The target is a GatB/YqeY domain-containing protein from Anaerolineales.

Target sequence: MTIKEALDSALKESLKSGDEIRKTTVRMALAAIKQVEVDKRTKLDDDGVISVLQKEVKNRRETIEDAKKAGRPDMVAAVENEIAILELYLPKEMDQAELKAIIEKITSEVGASSLADMGRVMKLVMPQVQGRASGDTISRAVREILNK

Starting binder sequence: SSEEARRNERNFLAGQQLQAEANQLEEEEEEEEELELDEEDRALNKELKAAVEKFEEKQKKAKGEADFDELDRLKYFIQLLMREARERREKRRQ

Computed backbone of the complex, before any changes:
Amino acid sequence: MTIKEALDSALKESLKSGDEIRKTTVRMALAAIKQVEVDKRTKLDDDGVISVLQKEVKNRRETIEDAKKAGRPDMVAAVENEIAILELYLPKEMDQAELKAIIEKITSEVGASSLADMGRVMKLVMPQVQGRASGDTISRAVREILNK
Amino acid sequence: SSEEARRNERNFLAGQQLQAEANQLEEEEEEEEELELDEEDRALNKELKAAVEKFEEKQKKAKGEADFDELDRLKYFIQLLMREARERREKRRQ
Repeated sequence: MTIKEALDSALKESLKSGDEIRKTTVRMALAAIKQVEVDKRTKLDDDGVISVLQKEVKNRRETIEDAKKAGRPDMVAAVENEIAILELYLPKEMDQAELKAIIEKITSEVGASSLADMGRVMKLVMPQVQGRASGDTISRAVREILNK
Repeated sequence: SSEEARRNERNFLAGQQLQAEANQLEEEEEEEEELELDEEDRALNKELKAAVEKFEEKQKKAKGEADFDELDRLKYFIQLLMREARERREKRRQ
């Protein structure tokens, strides 16, 4: 299911449940996606949708800073709720414990025990973590686990 | 570029719509017989009008991604102010 399809489903669900904050936020996200598609005369894939949503979150974080300076805590809270909803559709950054567990599972399964196995392990790890950790972060973690 | 021209036209129309919505909100407040606007309401209305004016001025000169990003932020902020004004009006009516 694409991110755009997930947003469409969330809009339908929010209309049925009467969740006004989710409804408003998802509508604005879909409108922002459509706006980019119209402006560029193209359809966005998930990577393009992620870029739009990340920009929406960034703009909201800047609005929060302005609202704090203006002494508007109710506005800050409202915008924080919208960010939390948008972040449900964005890639979650993988923590080190999760990354280590994946690498240890793969190295155990294939019998990798040294840096000579580095390339083979990287080939198997990359598909499982791509988009949630940088290549540099992954290679450092694999090297650390393989030792030597 | 033609992409920039389309974005500028969209933002021009958005400015007109925001101005119309702000005017309608003020007119609706003036029609409420039982209500006296307090100092917070007057400050909110002034801030809303200033933000819409800023959006329209910025739109006239907007070039490049940074300017378009700022217009997006101003539009969102104006929508938040309008939401607050509507919520305060609804509470007064109750």

All structures and effects on binding described here come from a computer prediction, and none from an experiment.

Round 1: what does p.Arg83Leu, in the binder's third helix, do to the starting design?

Result: The variant scores far below the parent sequence and is dropped. Arg83 forms a salt bridge with the target's Glu82, which an uncharged leucine cannot do. The model no longer places the binder with any certainty, so there are no new contacts to read, but the missing charge pair is a likely cause.

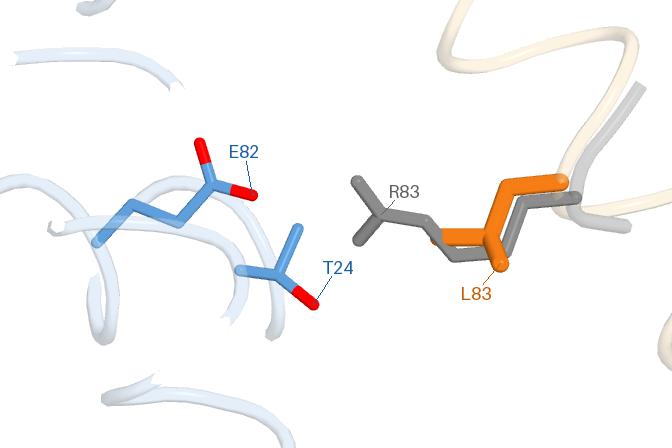
The site of p.Arg83Leu with target Thr24 and Glu82; in the close-ups the old side chain is gray, the new one orange and the target's residues blue. In every panel, a dashed line is a polar contact in that particular model; some don't hold up in repeat predictions, and the text doesn't count them.

Round 2: how does p.Phe77Trp, in the same helix, fare?

Result: It scores above the parent sequence and takes its place. Phe77 rests against the target's Met75 alone, whereas tryptophan keeps that contact and also reaches Thr63, Asp66 and Ala67. The larger ring probably covers surface that phenylalanine leaves open, and the design gains even though binder Arg10 loses a hydrogen bond to target Gln35.

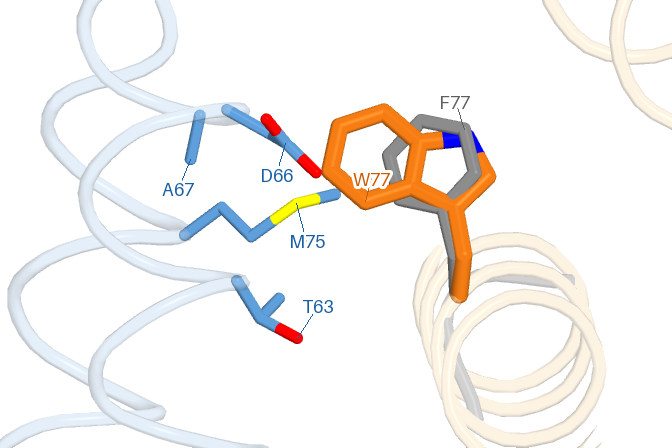
The mutation p.Phe77Trp beside target Thr63, Asp66, Ala67 and Met75.

Round 3: what happens with p.Trp77Met at that same position?

Result: The design scores below the parent sequence, so Trp77 stays. Methionine touches only the target's Met75, and a new contact between binder Glu3 and target Asp39 does not make up the difference. Phenylalanine and methionine are both hydrophobic yet both fall short, which suggests that the breadth of the tryptophan ring is what counts.

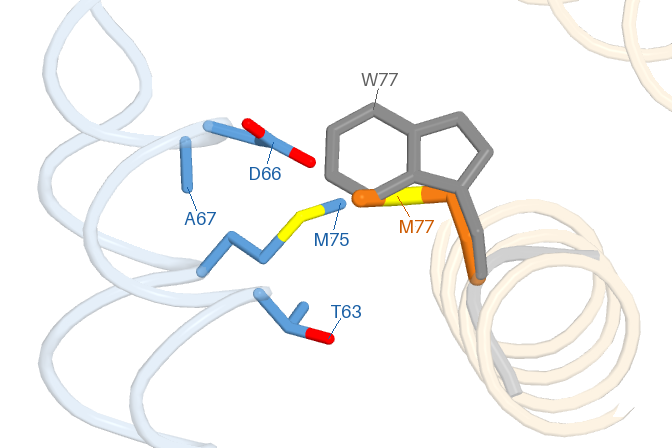
The mutation p.Trp77Met with target Thr63, Asp66, Ala67 and Met75.

Round 4: how does the neighboring position respond to p.Tyr76Trp?

Result: This mutation lands far below the parent sequence and is set aside. Binder Tyr76 nestles among the target's Met28, Arg60, Thr63, Val79 and Glu82, and hydrogen bonds to Arg60 and Glu82. With tryptophan, the prediction finds no reliable arrangement of the complex. A bulkier ring without the hydroxyl plausibly suits neither the shape nor the polar groups of this site.

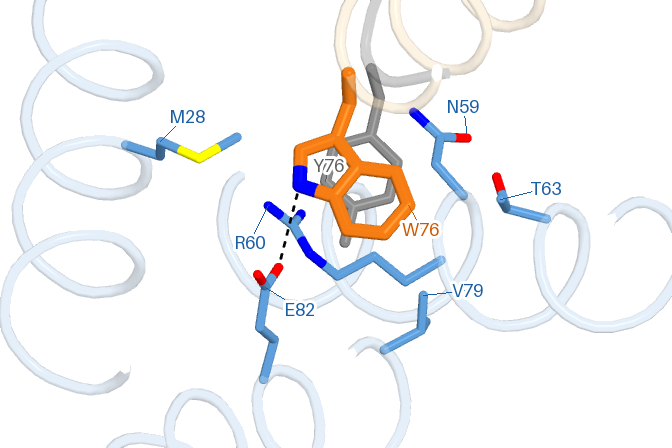
The mutation p.Tyr76Trp among target Met28, Asn59, Arg60, Thr63, Val79 and Glu82.

Round 5: what comes of pairing p.Leu81Glu with p.Arg89Leu, both in the third helix?

Result: Together they score below the parent sequence, and neither is kept. Leu81 only grazes the target's Arg72 and Met75, while Glu81 forms a salt bridge with the former and lies against the latter. Position 89 has no lasting contact with the target in either form. Meanwhile, binder Glu47 loses its own bridge to Arg72, and binder Glu84 ends up near the target's Asp74. That meeting of negative charges may be the cost, though the two mutations cannot be judged separately.

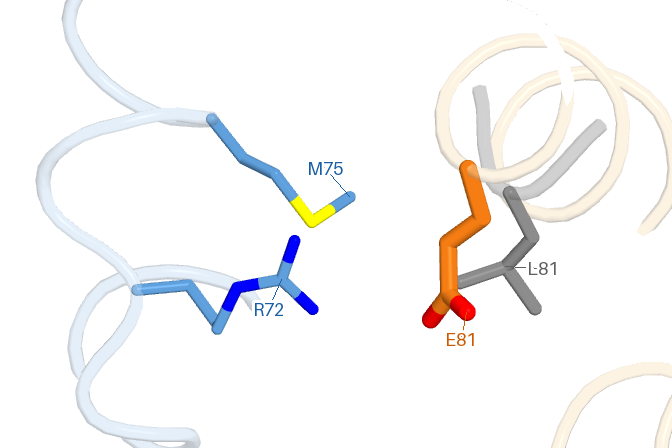
The mutation p.Leu81Glu next to target Arg72 and Met75.

Round 6: what is the effect of p.Leu35Gly, in a binder loop?

Result: The variant scores above the parent sequence and is carried forward. Neither leucine nor glycine engages the target here. In the binder's first helix, however, Glu3 gains a contact with target Asp39 and Arg7 gains a salt bridge to it. Glycine's flexibility might let that helix settle differently, but the contacts do not establish the cause.

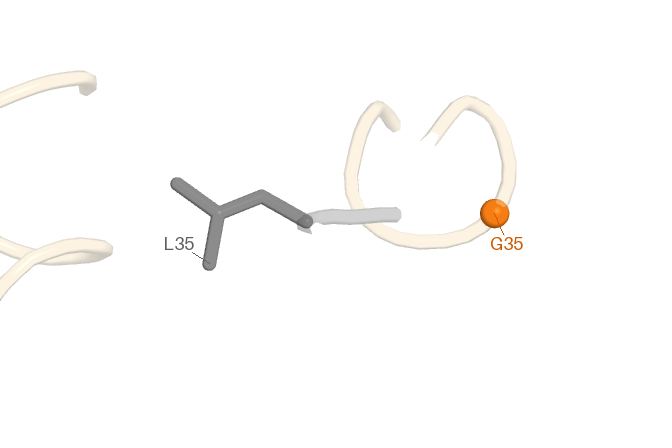
The mutation p.Leu35Gly, with the old binder laid onto the new pose and no target residue near enough to draw.

Round 7: where do p.Asp69Asn and p.Arg83Glu, both in the third helix, leave the design?

Result: It scores below the parent sequence, which is retained. Asp69's salt bridge with the target's Lys55 becomes a hydrogen bond from asparagine, although binder Asp72 now pairs with that lysine. Reversing the charge at position 83 removes the bridge to target Glu82 and puts no stable contact in its place. Either mutation could be responsible, but the drop agrees with round 1 in pointing to a role for Arg83.

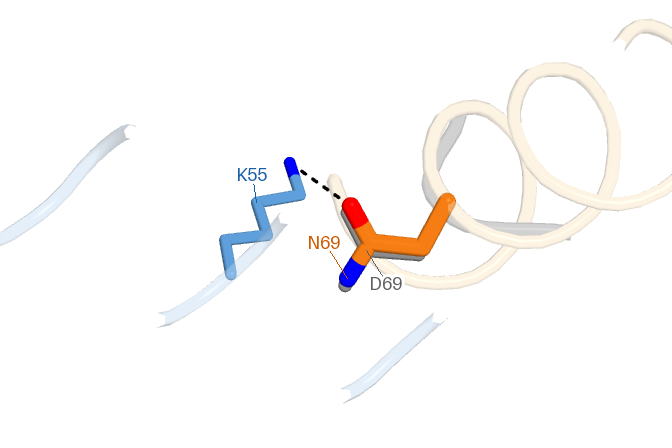
The mutation p.Asp69Asn alongside target Lys55.

Round 8: what follows from p.Glu3Gln in the first helix together with p.Leu81Phe in the third?

Result: The pair ranks below the parent sequence and is discarded. Gln3 still touches the target's Asp39 but lacks glutamate's salt bridge to Lys40. Nearby, binder Arg6 loses contact with target Arg41, and binder Arg7 loses its bridge to Asp39. Phe81 does lean on target Met75 more firmly than leucine does. The thinner contacts of the first helix may outweigh that, although neither mutation is tested alone.

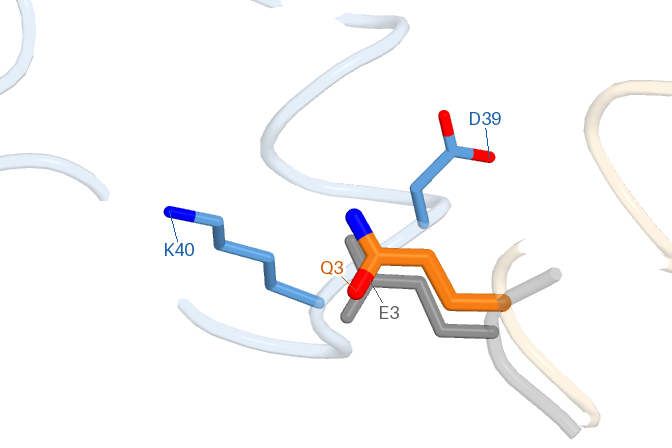
The mutation p.Glu3Gln with target Asp39 and Lys40.

Round 9: how do p.Arg10Asn in the first helix and p.Glu65Gln in the third perform together?

Result: They score below the parent sequence and go no further. Asn10 stays against the target's Gln35 but offers Asp39 a hydrogen bond where arginine makes a salt bridge. Gln65 merely brushes target Lys55, with which glutamate forms a charge pair, and binder Glu3 slips off Asp39. Neutral amides appear to be poor substitutes for charges at one or both sites.

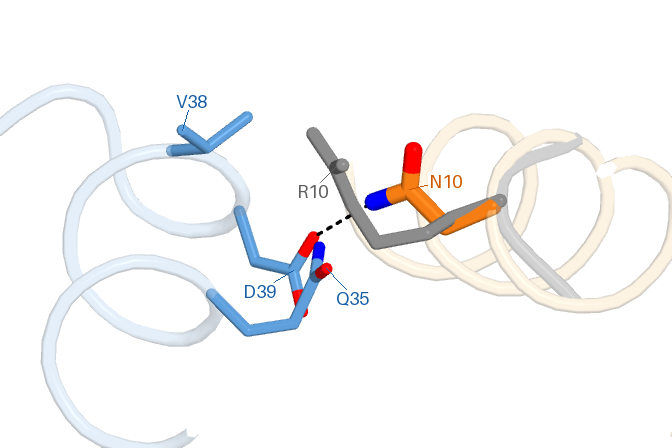
The mutation p.Arg10Asn near target Gln35, Val38 and Asp39.

Round 10: what does the loop mutation p.Glu34Ser do?

Result: The variant scores level with the parent sequence, which stays in place. Neither glutamate nor serine makes a persistent contact with the target, consistent with this position contributing little. Given round 6, though, distance from the interface does not guarantee a neutral result.

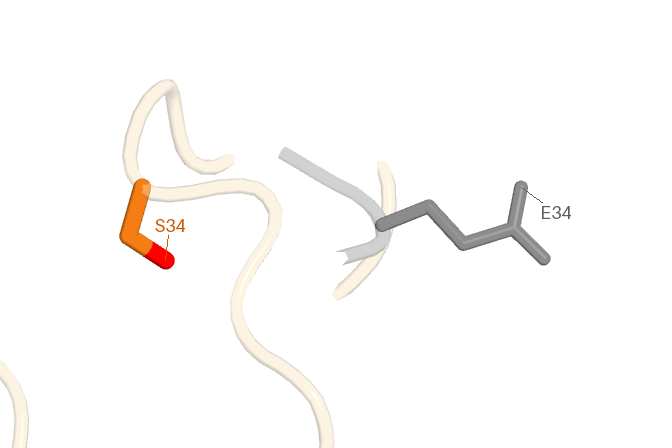
The mutation p.Glu34Ser, with the old binder overlaid on the new pose and no target residue within drawing range.

Round 11: how does p.Glu47Ser, in the binder's second helix, compare?

Result: It scores about even with the parent sequence and is not adopted. Glu47 has a salt bridge to Arg72, in a target loop, and the short serine gives this up without a replacement. The bridge seems dispensable, perhaps because binder Glu84 also pairs with that arginine.

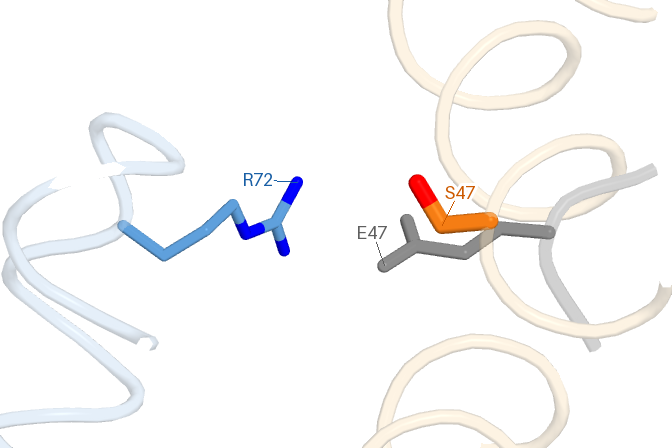
The mutation p.Glu47Ser with target Arg72.

Round 12: what happens when p.Arg10Asn is combined with p.Arg73Met, in the third helix?

Result: The combination falls far below the parent sequence and is rejected. Binder Arg10 normally contacts the target's Gln35 and pairs with Asp39, while binder Arg73 lies along Asn59 and Glu62 and pairs with the latter. Without these arginines, the model cannot settle on a trustworthy complex. The milder drop with Asn10 in round 9 casts suspicion on Met73, which is long like arginine but uncharged, though the two losses may compound each other.

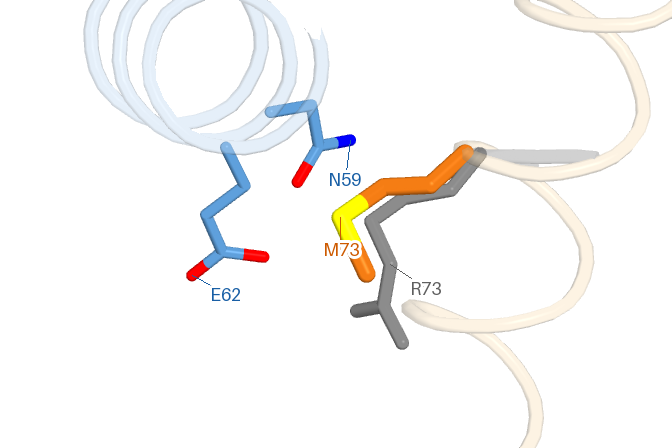
The mutation p.Arg73Met beside target Asn59 and Glu62.

Round 13: what about p.Leu81Glu with p.Glu84Leu, a helical turn apart?

Result: This pair scores above the parent sequence and becomes the new parent. Glu81 again bridges to the target's Arg72 and touches Met75, where leucine makes only glancing contact. Leu84 gives up glutamate's bridge to Arg72 and lies against target Asp74 and Met75. Elsewhere, binder Arg83 gains contact with target Thr24, and binder Arg88 pairs with Asp74, though it also approaches the like charge of Arg72. Binder Glu47 loses its bridge to Arg72, and binder Leu80 leaves target Val79.

The contrast with round 5 suggests that moving the negative charge from 84 to 81 serves Arg72 without placing an acid beside Asp74. That round also changes position 89, however, so the credit here belongs to the pair.

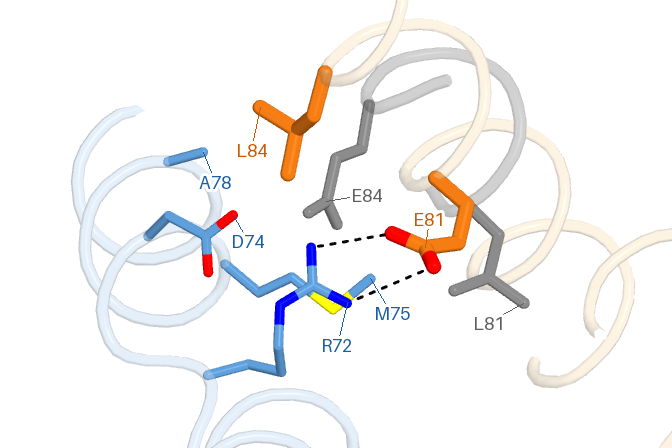
The mutations p.Glu84Leu and p.Leu81Glu with target Arg72, Asp74, Met75 and Ala78.

Round 14: how does p.Tyr76Leu fare in this background?

Result: It scores below the parent sequence, and tyrosine remains. Leucine still touches the target's Arg60 and Thr63, but loses Met28, Val79 and Glu82, including the hydrogen bond to Glu82. Binder Leu80 shifts from target Met75 to Val79, and binder Arg6 gains contact with target Asp39. Leucine is probably too short to fill the site, and it has no polar tip.

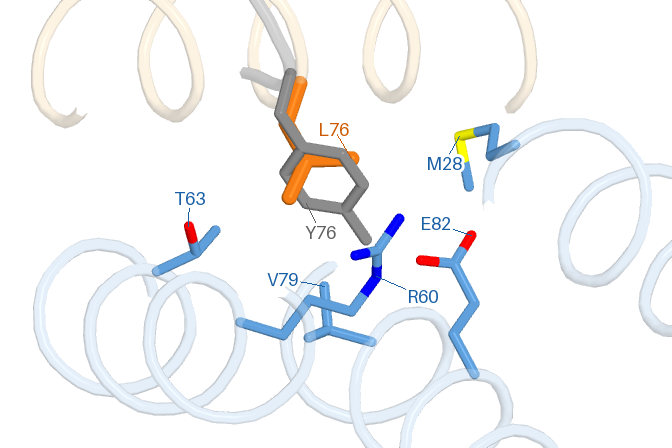
The mutation p.Tyr76Leu among target Met28, Arg60, Thr63, Val79 and Glu82.

Round 15: what does p.Asp69Ile do?

Result: The design scores far below the parent sequence and is abandoned. Asp69's salt bridge to the target's Lys55 disappears, and the binder docks differently, with Ile69 against target Asp66 and Met75. The aspartate may help fix the binder's orientation. Asparagine in round 7 can still hydrogen bond to Lys55, which could explain the smaller loss there.

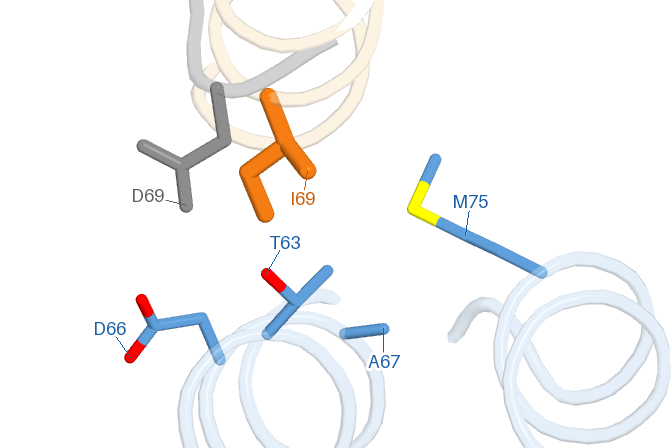
The mutation p.Asp69Ile with target Thr63, Asp66, Ala67 and Met75, the old binder laid onto the new pose.

Round 16: what is the outcome of p.Arg10Leu together with p.Leu84Trp?

Result: The two score far below the parent sequence, and both are dropped. Leu10 hardly reaches the target's Gln35, losing arginine's hydrogen bond there and its salt bridge to Asp39. Binder Glu3 also loses contact with Asp39, and binder Arg6 loses its hydrogen bond to that residue's backbone while moving away from the like charge of target Arg41. Trp84 touches and hydrogen bonds to target Asp74 but no longer contacts Met75. A loosened first helix is a plausible cause, though the bulky tryptophan may share the blame.

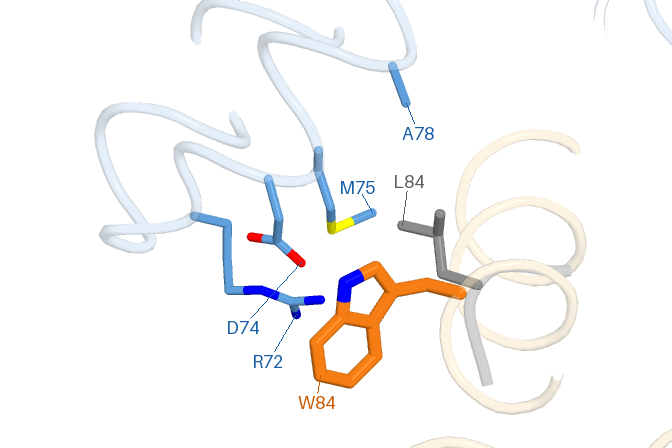
The mutation p.Leu84Trp near target Arg72, Asp74, Met75 and Ala78.

Round 17: how does p.Tyr76Trp behave in the current parent sequence?

Result: It again scores far below the parent sequence and is not kept. This time the complex can be read: tryptophan touches the target's Met28, Arg60, Thr63 and Glu82, but loses Val79 and the hydrogen bond to Glu82. With both a larger and a smaller side chain faring worse, the site seems to favor tyrosine's particular shape and hydroxyl.

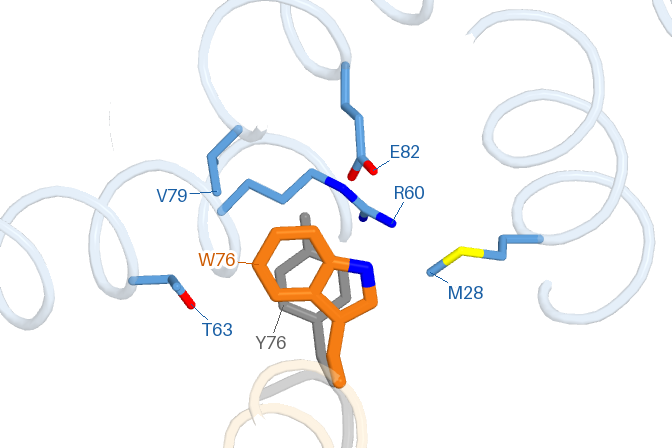
The mutation p.Tyr76Trp with target Met28, Arg60, Thr63, Val79 and Glu82.

The best design overall comes from round 13 and carries p.Leu35Gly, p.Phe77Trp, p.Leu81Glu and p.Glu84Leu. It scores far above the starting design, and its interface is predicted with confidence.

Final binder sequence: SSEEARRNERNFLAGQQLQAEANQLEEEEEEEEEGELDEEDRALNKELKAAVEKFEEKQKKAKGEADFDELDRLKYWIQLEMRLARERREKRRQ

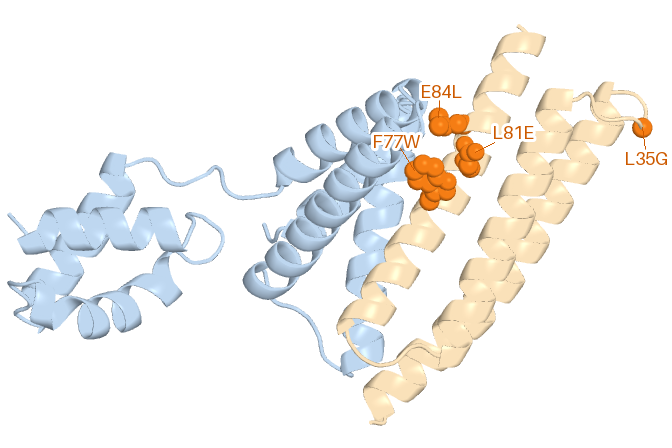
The whole final complex, with the target pale blue, the binder pale orange and the side chains that differ from the start as orange spheres.

For this target, the predictions favor an interface centered on two aromatic residues in the binder's third helix. Position 76 wants tyrosine, filling the site lined by target Met28, Arg60, Thr63 and Val79 and hydrogen bonding to Glu82. Position 77 wants tryptophan, broad enough to span target Thr63, Asp66, Ala67 and Met75. Binder Leu80 and Leu84 add hydrophobic contact with Met75, with Leu84 favored in combination with Glu81, which pairs with target Arg72.

Around this center, the predictions favor complementary charges. The clearest cases are binder Arg83 against target Glu82 and binder Asp69 against target Lys55. Paired mutations give less direct support for binder Glu65 at Lys55, binder Arg73 at target Glu62, and a first helix that meets target Asp39 through Glu3, Arg6, Arg7 and Arg10. Away from the interface, glycine is preferred to leucine at binder position 35, while positions 34 and 47 tolerate serine.

The changes to avoid, according to the predictions, are tryptophan or leucine at 76, smaller side chains at 77, hydrophobic replacements for the charges at 69 and 83 and probably at 10 and 73, and possibly an acidic side chain close to the target's Asp74.